Engineer: The target is a response regulator from unclassified Desulfobacteraceae, possibly just one domain of it: MKKIKVMLVDDEEEFVTTLSERIKMRNFSSSVAFNGEQALQIVNDQVPDIMILDLKMPGIDGMEVLRRVKKAYPKVQVIILTGHGSEKDKKEALSLGAFGYLQKPVQIDELIRHIVKAHGAVADDT

The starting nanobody, numbered sequentially along its chain, is: DVQLVESGGGLVQPGGSLRLSCAASESISSFQFMAWYRQGPGEQRELVAVIFSDGTTFYADSVKGRFTISRDNAKNMVYLLMSNLRPEDTAVYYCNRDVGSPWGQGTQVTVSS

Modelled complex:
């Protein structure tokens, strides 16, 4: 039985680890990355269905991760989850192909609804 | 492997109603959620409705107040009752569950004047 694969990318390690466990409790598979470089490496090895991505990270930031992931893996659905977003950041992320843009804090049920929505929106090869 | 089979689609006039069915090959009582999606020609598949195991429901704004998702665990069925149908509801409708099951063929709903 193949679980929907959710990858979380956020440099706030306790937050992202706690969120990952809550997502697993909802019957998703979950992996975590604590920075953009790690995220890009993991994506090449284990392509997720959904990426939950913070924008402000040291090194390669979230906007650059989004750009690279959507270029290389256009079926990966990226949902931005950030505490440091502007309307300019939101418009840019959506124009780069982010499926959604959420502000921290987020309730787990709201995040799961976005994950379900994004999963169903993937263009497929029917 | 769980197989999901959609049925109940058809041609209907604006303002009409249809009930879609999703038959599961095994018990749905253990699924965290079931959902209906739809896809129009050349469009992305979009979420229409979700029902969670605790009975909580969610609807896309475009269908809220017109569509009702429900389930019958004894029959392993999930339903989508669609009322007051509009031409923009024309799409292939698919159900799926809380894990990555293969998409079925779906069921076509056509709303035309």
């Amino acid at each position: 039985m193949k679980k929907i694969k959710v990858m979380l990318v956020d440099d706030e390690e306790e937050f992202v680890t706690t969120l990952s466990e809550r997502i697993k409790m909802r019957n998703f598979s979950s992996s975590v990355a604590f920075n953009g470089e790690q995220a890009l490496q993991i994506v090449n090895d284990q392509v997720p269905d959904i990426m939950i991505l913070d924008l402000k990270m040291p090194g390669i930031d979230g906007m650059e991760v989004l750009r690279r992931v959507k270029k290389a893996y256009p079926k990966v659905q990226v949902i931005i989850l950030t505490g440091h977003g502007s309307e300019k950041d939101k418009k840019e992320a959506l124009s780069l192909g982010a499926f959604g843009y959420l502000q921290k804090p987020v309730q787990i049920d709201e995040l799961i609804r976005h994950i379900v929505k994004a999963h169903g929106a993937v263009a497929d090869d029917t | 492997d769980v197989q999901l089979v959609e049925s109940g689609g058809g041609l209907v006039q604006p303002g009409g109603s249809l009930r879609l069915s999703c038959a599961a090959s095994e018990s749905i009582s253990s699924f965290q959620f079931m959902a209906w999606y739809r896809q129009g020609p050349g469009e992305q598949r979009e979420l229409v409705a979700v029902i969670f195991s605790d009975g909580t429901t969610f609807y896309a704004d475009s269908v809220k107040g017109r569509f009702t998702i429900s389930r019958d665990n004894a029959k392993n069925m999930v339903y989508l009752l669609m009322s007051n149908l509009r031409p923009e509801d024309t799409a292939v409708y698919y159900c799926n569950r809380d894990v990555g099951s293969p998409w079925g063929q779906g069921t076509q709903v056509t709303v035309s004047s």

Analyst: All structures and outcomes here are computed, with each effect judged by a prediction model's score for the interface and nothing measured in a lab.

Engineer: What does A to F at position 35, in the binder's CDR1, do?

Analyst: It ranks lower than the starting sequence. The model cannot place the binder on the target reliably with either residue, so there are no trustworthy contacts to explain the drop.

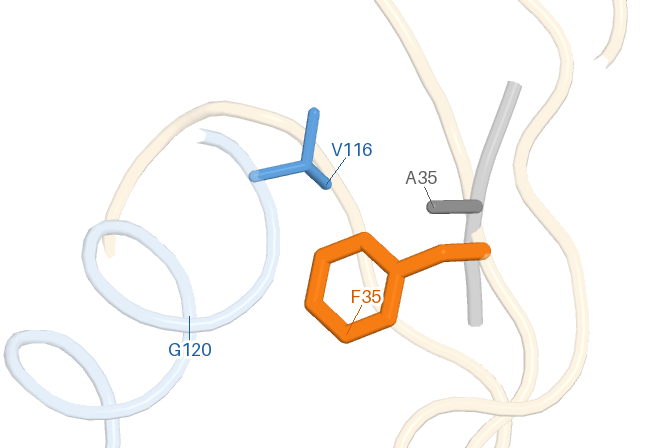
A to F at binder position 35 with target V116 and G120, showing the old side chain in gray, the new one in orange and target residues in blue. Each close-up shows one of several predicted models, with close polar atoms joined by dashes; the text counts only contacts that most of the models share.

Engineer: And F to Y at position 33, also in CDR1?

Analyst: That variant is inferior by the score. Tyrosine adds a hydroxyl to the ring, but the binding mode stays uncertain, so we cannot say what that group meets.

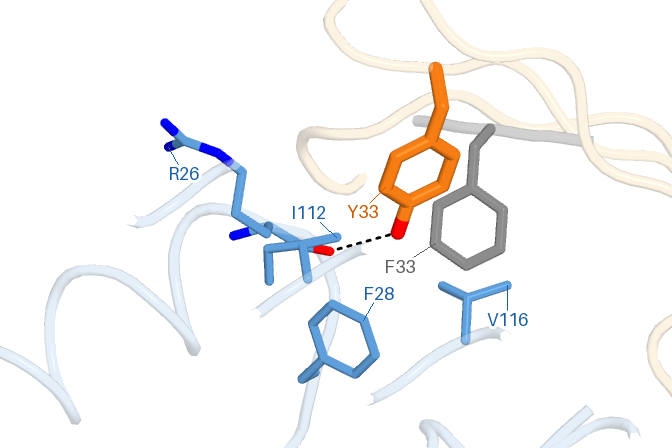
F to Y at binder position 33, with target R26, F28, I112 and V116.

Engineer: How does F to W at position 58, in CDR2, compare?

Analyst: The calculation disfavors it. The aromatic side chain is larger, yet the binder still has no dependable placement.

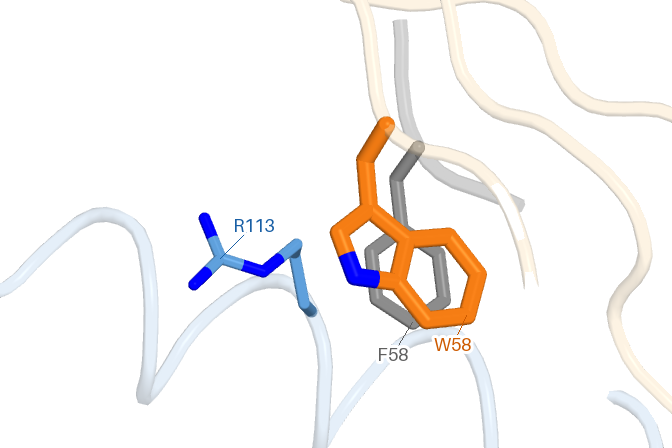
F to W at binder position 58, with target R113.

Engineer: What about F to Y at position 52, in the same loop?

Analyst: It ranks worse than the starting sequence. Neither complex is well enough defined to suggest why.

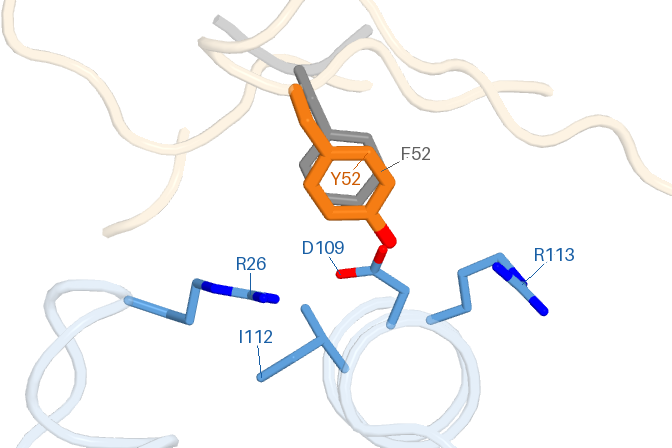
F to Y at binder position 52, with target R26, D109, I112 and R113.

Engineer: Suppose we make F to L at position 33.

Analyst: It is predicted to bind worse. Leucine keeps the position hydrophobic while giving up the flat ring, but without a settled pose I cannot tie that to a contact.

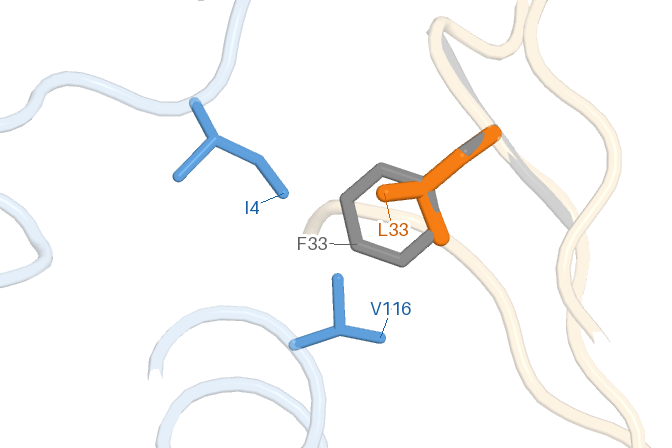
F to L at binder position 33, with the old binder laid onto the new pose and target I4 and V116 drawn.

Engineer: What happens with G to L at position 100, in CDR3?

Analyst: It ranks lower, and the starting sequence remains the parent sequence. Leucine adds bulk and restricts the backbone, but the docking is again too uncertain to interpret.

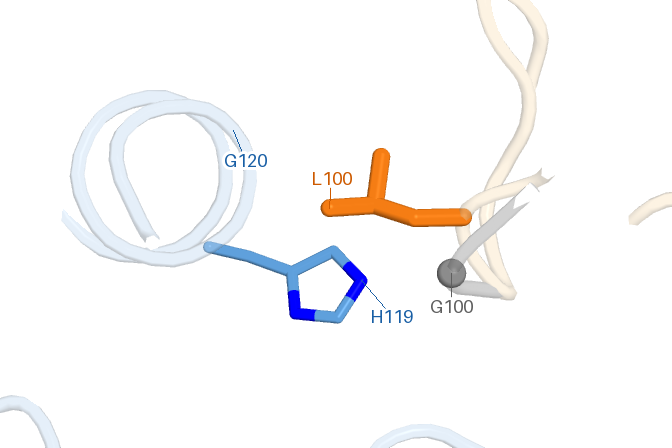
G to L at binder position 100, with the old binder laid onto the new pose and target H119 and G120 drawn.

Engineer: And G to S at position 100?

Analyst: This is far superior by the score and becomes the parent sequence. The binder now takes a defined pose, with the backbone of S100 hydrogen-bonded to the backbone of target K2. Glycine could in principle make that bond too, so the serine side chain may help indirectly. One possibility is that it limits the loop's flexibility without adding the bulk of leucine.

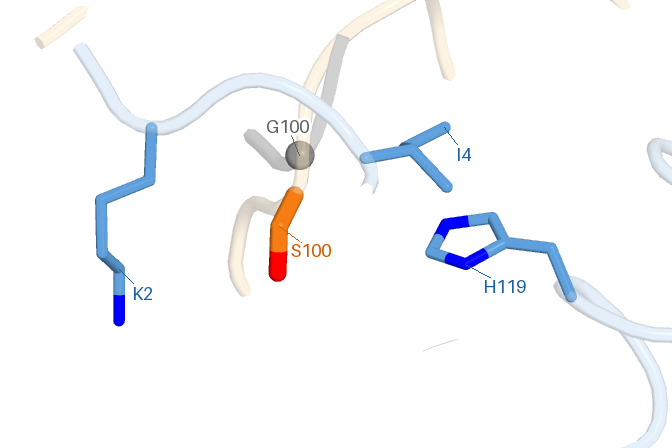
G to S at binder position 100, with target K2, I4 and H119.

Engineer: With S100 in place, what does F to W at position 33 do?

Analyst: It is predicted to bind far better, and the parent sequence now carries both S100 and W33. Phenylalanine lies against target F28 and V116. Tryptophan keeps those contacts, reaches target I4 as well, and hydrogen-bonds to the backbone of target R26. The indole seems to suit this spot in two ways: its broad face covers more of a hydrophobic patch, and its NH offers a donor that phenylalanine lacks.

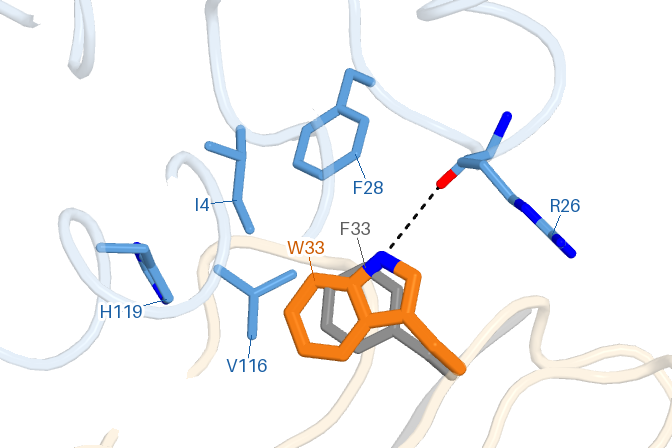
F to W at binder position 33, with target I4, R26, F28, V116 and H119.

Engineer: How does D to E at position 98, in CDR3, fare?

Analyst: It ranks far worse than the parent sequence. D98 rests against target N27 and hydrogen-bonds to it through both side chain and backbone. Glutamate keeps the packing and the side-chain bond but loses the backbone bond. A new hydrogen bond from binder W103 to target D124 does not compensate. Since the charge is unchanged, I infer that length matters, with the shorter aspartate letting the loop sit close to N27.

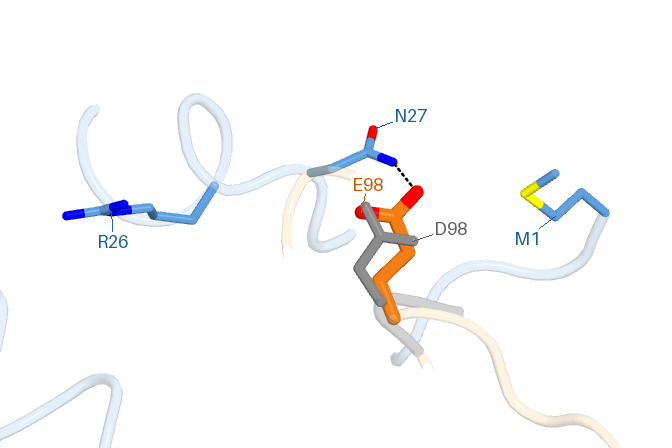
D to E at binder position 98, with target M1, R26 and N27.

Engineer: And D to Y at position 98?

Analyst: The calculation strongly disfavors it. Where aspartate has its hydrogen bonds to target N27, tyrosine leaves the whole binder without a reliable placement. Both replacements are longer than aspartate, which is consistent with a site that needs a compact polar residue.

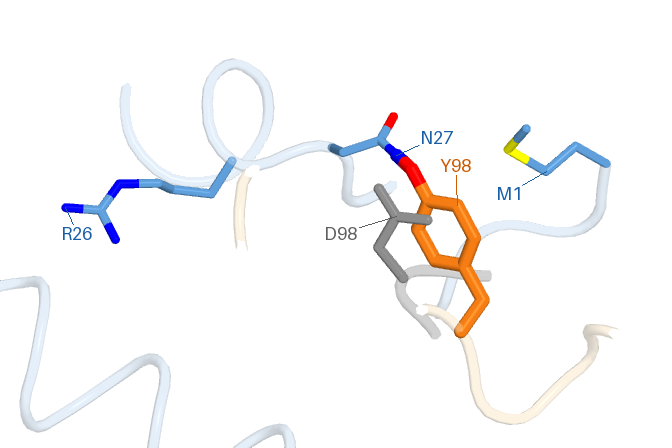
D to Y at binder position 98, with target M1, R26 and N27.

Engineer: What comes of S to W at position 100?

Analyst: It is far inferior by the score. The backbone bond to target K2 survives, and the side chain trades serine's contact with K2 for contacts with target I4, H119 and G120. But the binder shifts, and target R26 loses its hydrogen bond from W33, its packing against F52 and its salt bridge with D54. The large ring probably makes room for itself at the expense of those interactions, so a local gain in contact can cost more elsewhere.

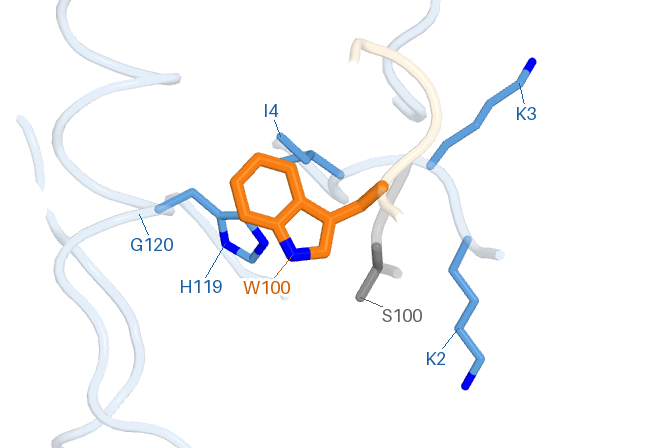
S to W at binder position 100, with target K2, K3, I4, H119 and G120.

Engineer: What about W to V at position 33?

Analyst: It is predicted to bind much worse, and the model no longer settles on a pose. Valine is probably too short to span target I4, F28 and V116, and its side chain cannot hydrogen-bond to the backbone of R26. Along with the earlier leucine result, this suggests that hydrophobicity alone is not enough here.

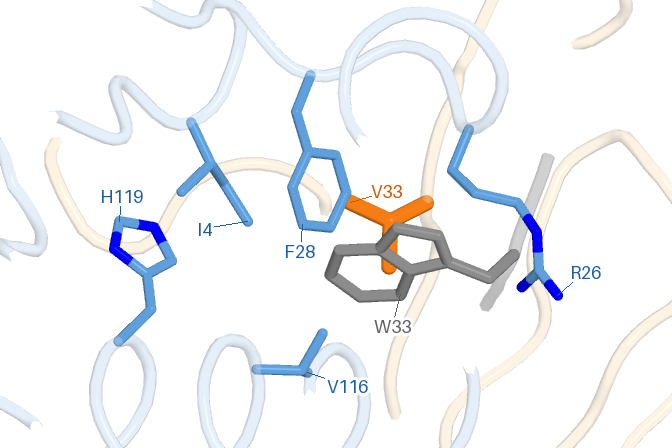
W to V at binder position 33, with target I4, R26, F28, V116 and H119.

Engineer: How does F to Y at position 58 compare?

Analyst: It ranks about level with the parent sequence, which keeps F58. Phenylalanine lies against target R113 and K117, whose long side chains offer nonpolar surface beneath their charged tips. Tyrosine retains only the R113 contact, so the one with K117 appears to matter little.

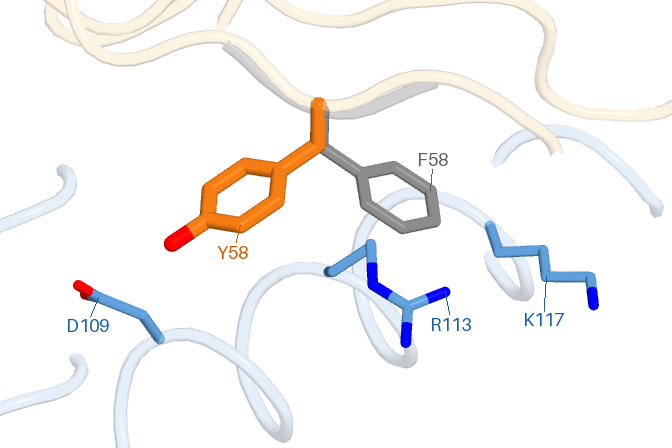
F to Y at binder position 58, with target D109, R113 and K117.

Engineer: And N to G at position 96, at the base of CDR3?

Analyst: It ranks higher, and G96 joins S100 and W33 in the parent sequence. Neither asparagine nor glycine makes a lasting contact with the target. The changes appear in the binder's framework, where Y37 now packs against target V116 and W103 against target H119. Removing the side chain may give those aromatic residues room or freedom to settle onto the target helix, though that is an inference.

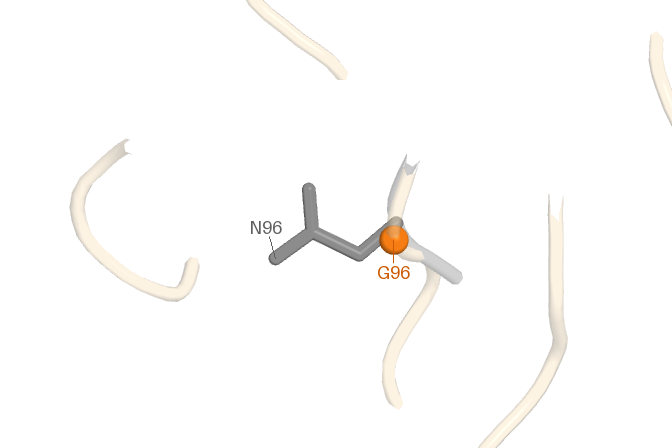
N to G at binder position 96, with no target residue close enough to be drawn.

Engineer: What does F to Y at position 52 do in this parent sequence?

Analyst: It is disfavored by the calculation, as it was in the starting sequence. Phenylalanine touches target R26 and I112, while tyrosine touches only R26, and binder D54 also loses its salt bridge to that arginine. The hydroxyl may fit poorly beside the nonpolar isoleucine and displace the ring, but this variant cannot separate the two losses.

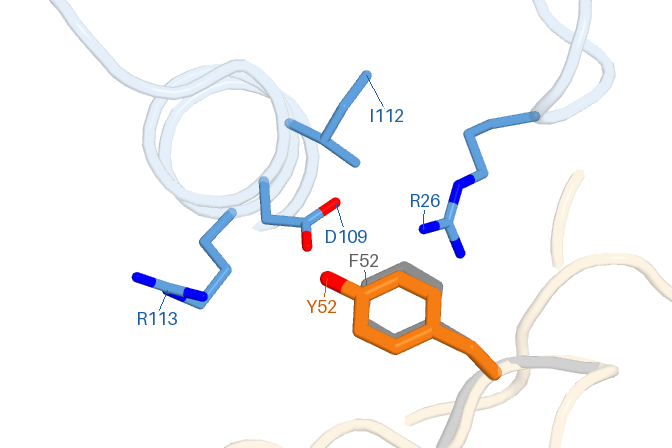
F to Y at binder position 52, with target R26, D109, I112 and R113.

Engineer: What about E to D at position 26, in the binder's CDR1?

Analyst: The score is essentially unchanged, and E26 stays. Glutamate only grazes target M1, and the shorter aspartate has no persistent contact. Such a marginal touch seems to contribute little.

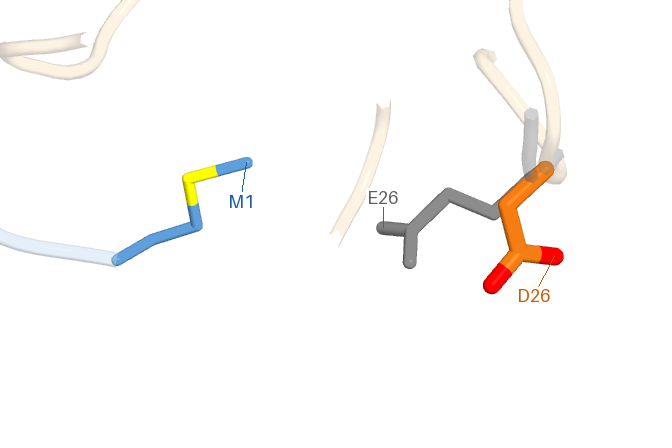
E to D at binder position 26, with target M1.

Engineer: And D to G at position 54, in CDR2?

Analyst: It ranks about the same, so the parent sequence keeps D54. Aspartate forms a salt bridge with target R26, whereas glycine makes no steady contact. The bridge therefore looks dispensable, perhaps because water competes for both charges. That also makes the lost I112 contact the likelier reason that tyrosine at position 52 ranks lower.

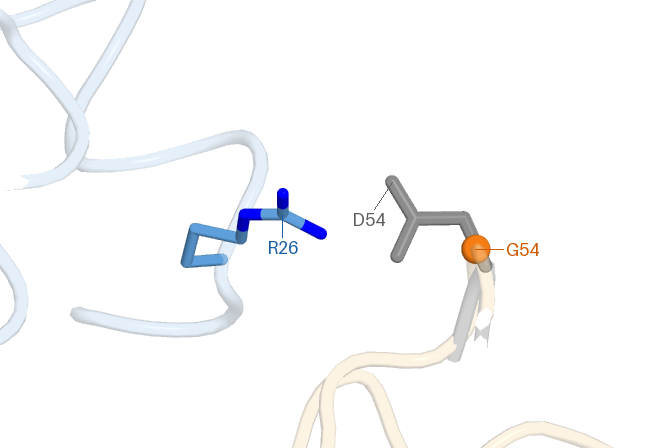
D to G at binder position 54, with target R26.

Engineer: Which design is best overall?

Analyst: The one combining G to S at position 100, F to W at position 33 and N to G at position 96. It ranks far above the start and has a confidently predicted interface. Its sequence is: DVQLVESGGGLVQPGGSLRLSCAASESISSFQWMAWYRQGPGEQRELVAVIFSDGTTFYADSVKGRFTISRDNAKNMVYLLMSNLRPEDTAVYYCGRDVSSPWGQGTQVTVSS

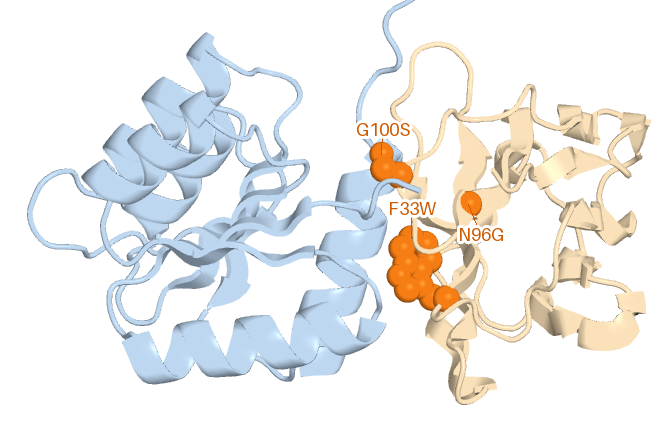
The whole final complex, with the target in pale blue, the binder in pale orange and side chains that differ from the start as orange spheres.

Engineer: So what does this target want from a binder?

Analyst: The predictions favor tryptophan at binder position 33, covering target I4, F28 and V116 while bonding to the backbone of R26. In CDR3, they favor a short aspartate at 98 against target N27, and a small serine at 100, where the backbone pairs with target K2. Glycine is preferred to asparagine at 96, apparently helping framework Y37 and W103 meet the target helix around V116, H119 and G120. Framework R45 and L47 also contact that helix, though no variant tests them.

In CDR2, the calculation prefers phenylalanine at 52, against target R26 and I112, and accepts phenylalanine or tyrosine at 58, beside target R113. The acidic side chains at binder positions 26 and 54 appear to matter little. What the predictions advise avoiding is an aliphatic replacement at 33, a longer side chain at 98, bulk at 100 and a ring hydroxyl at 52.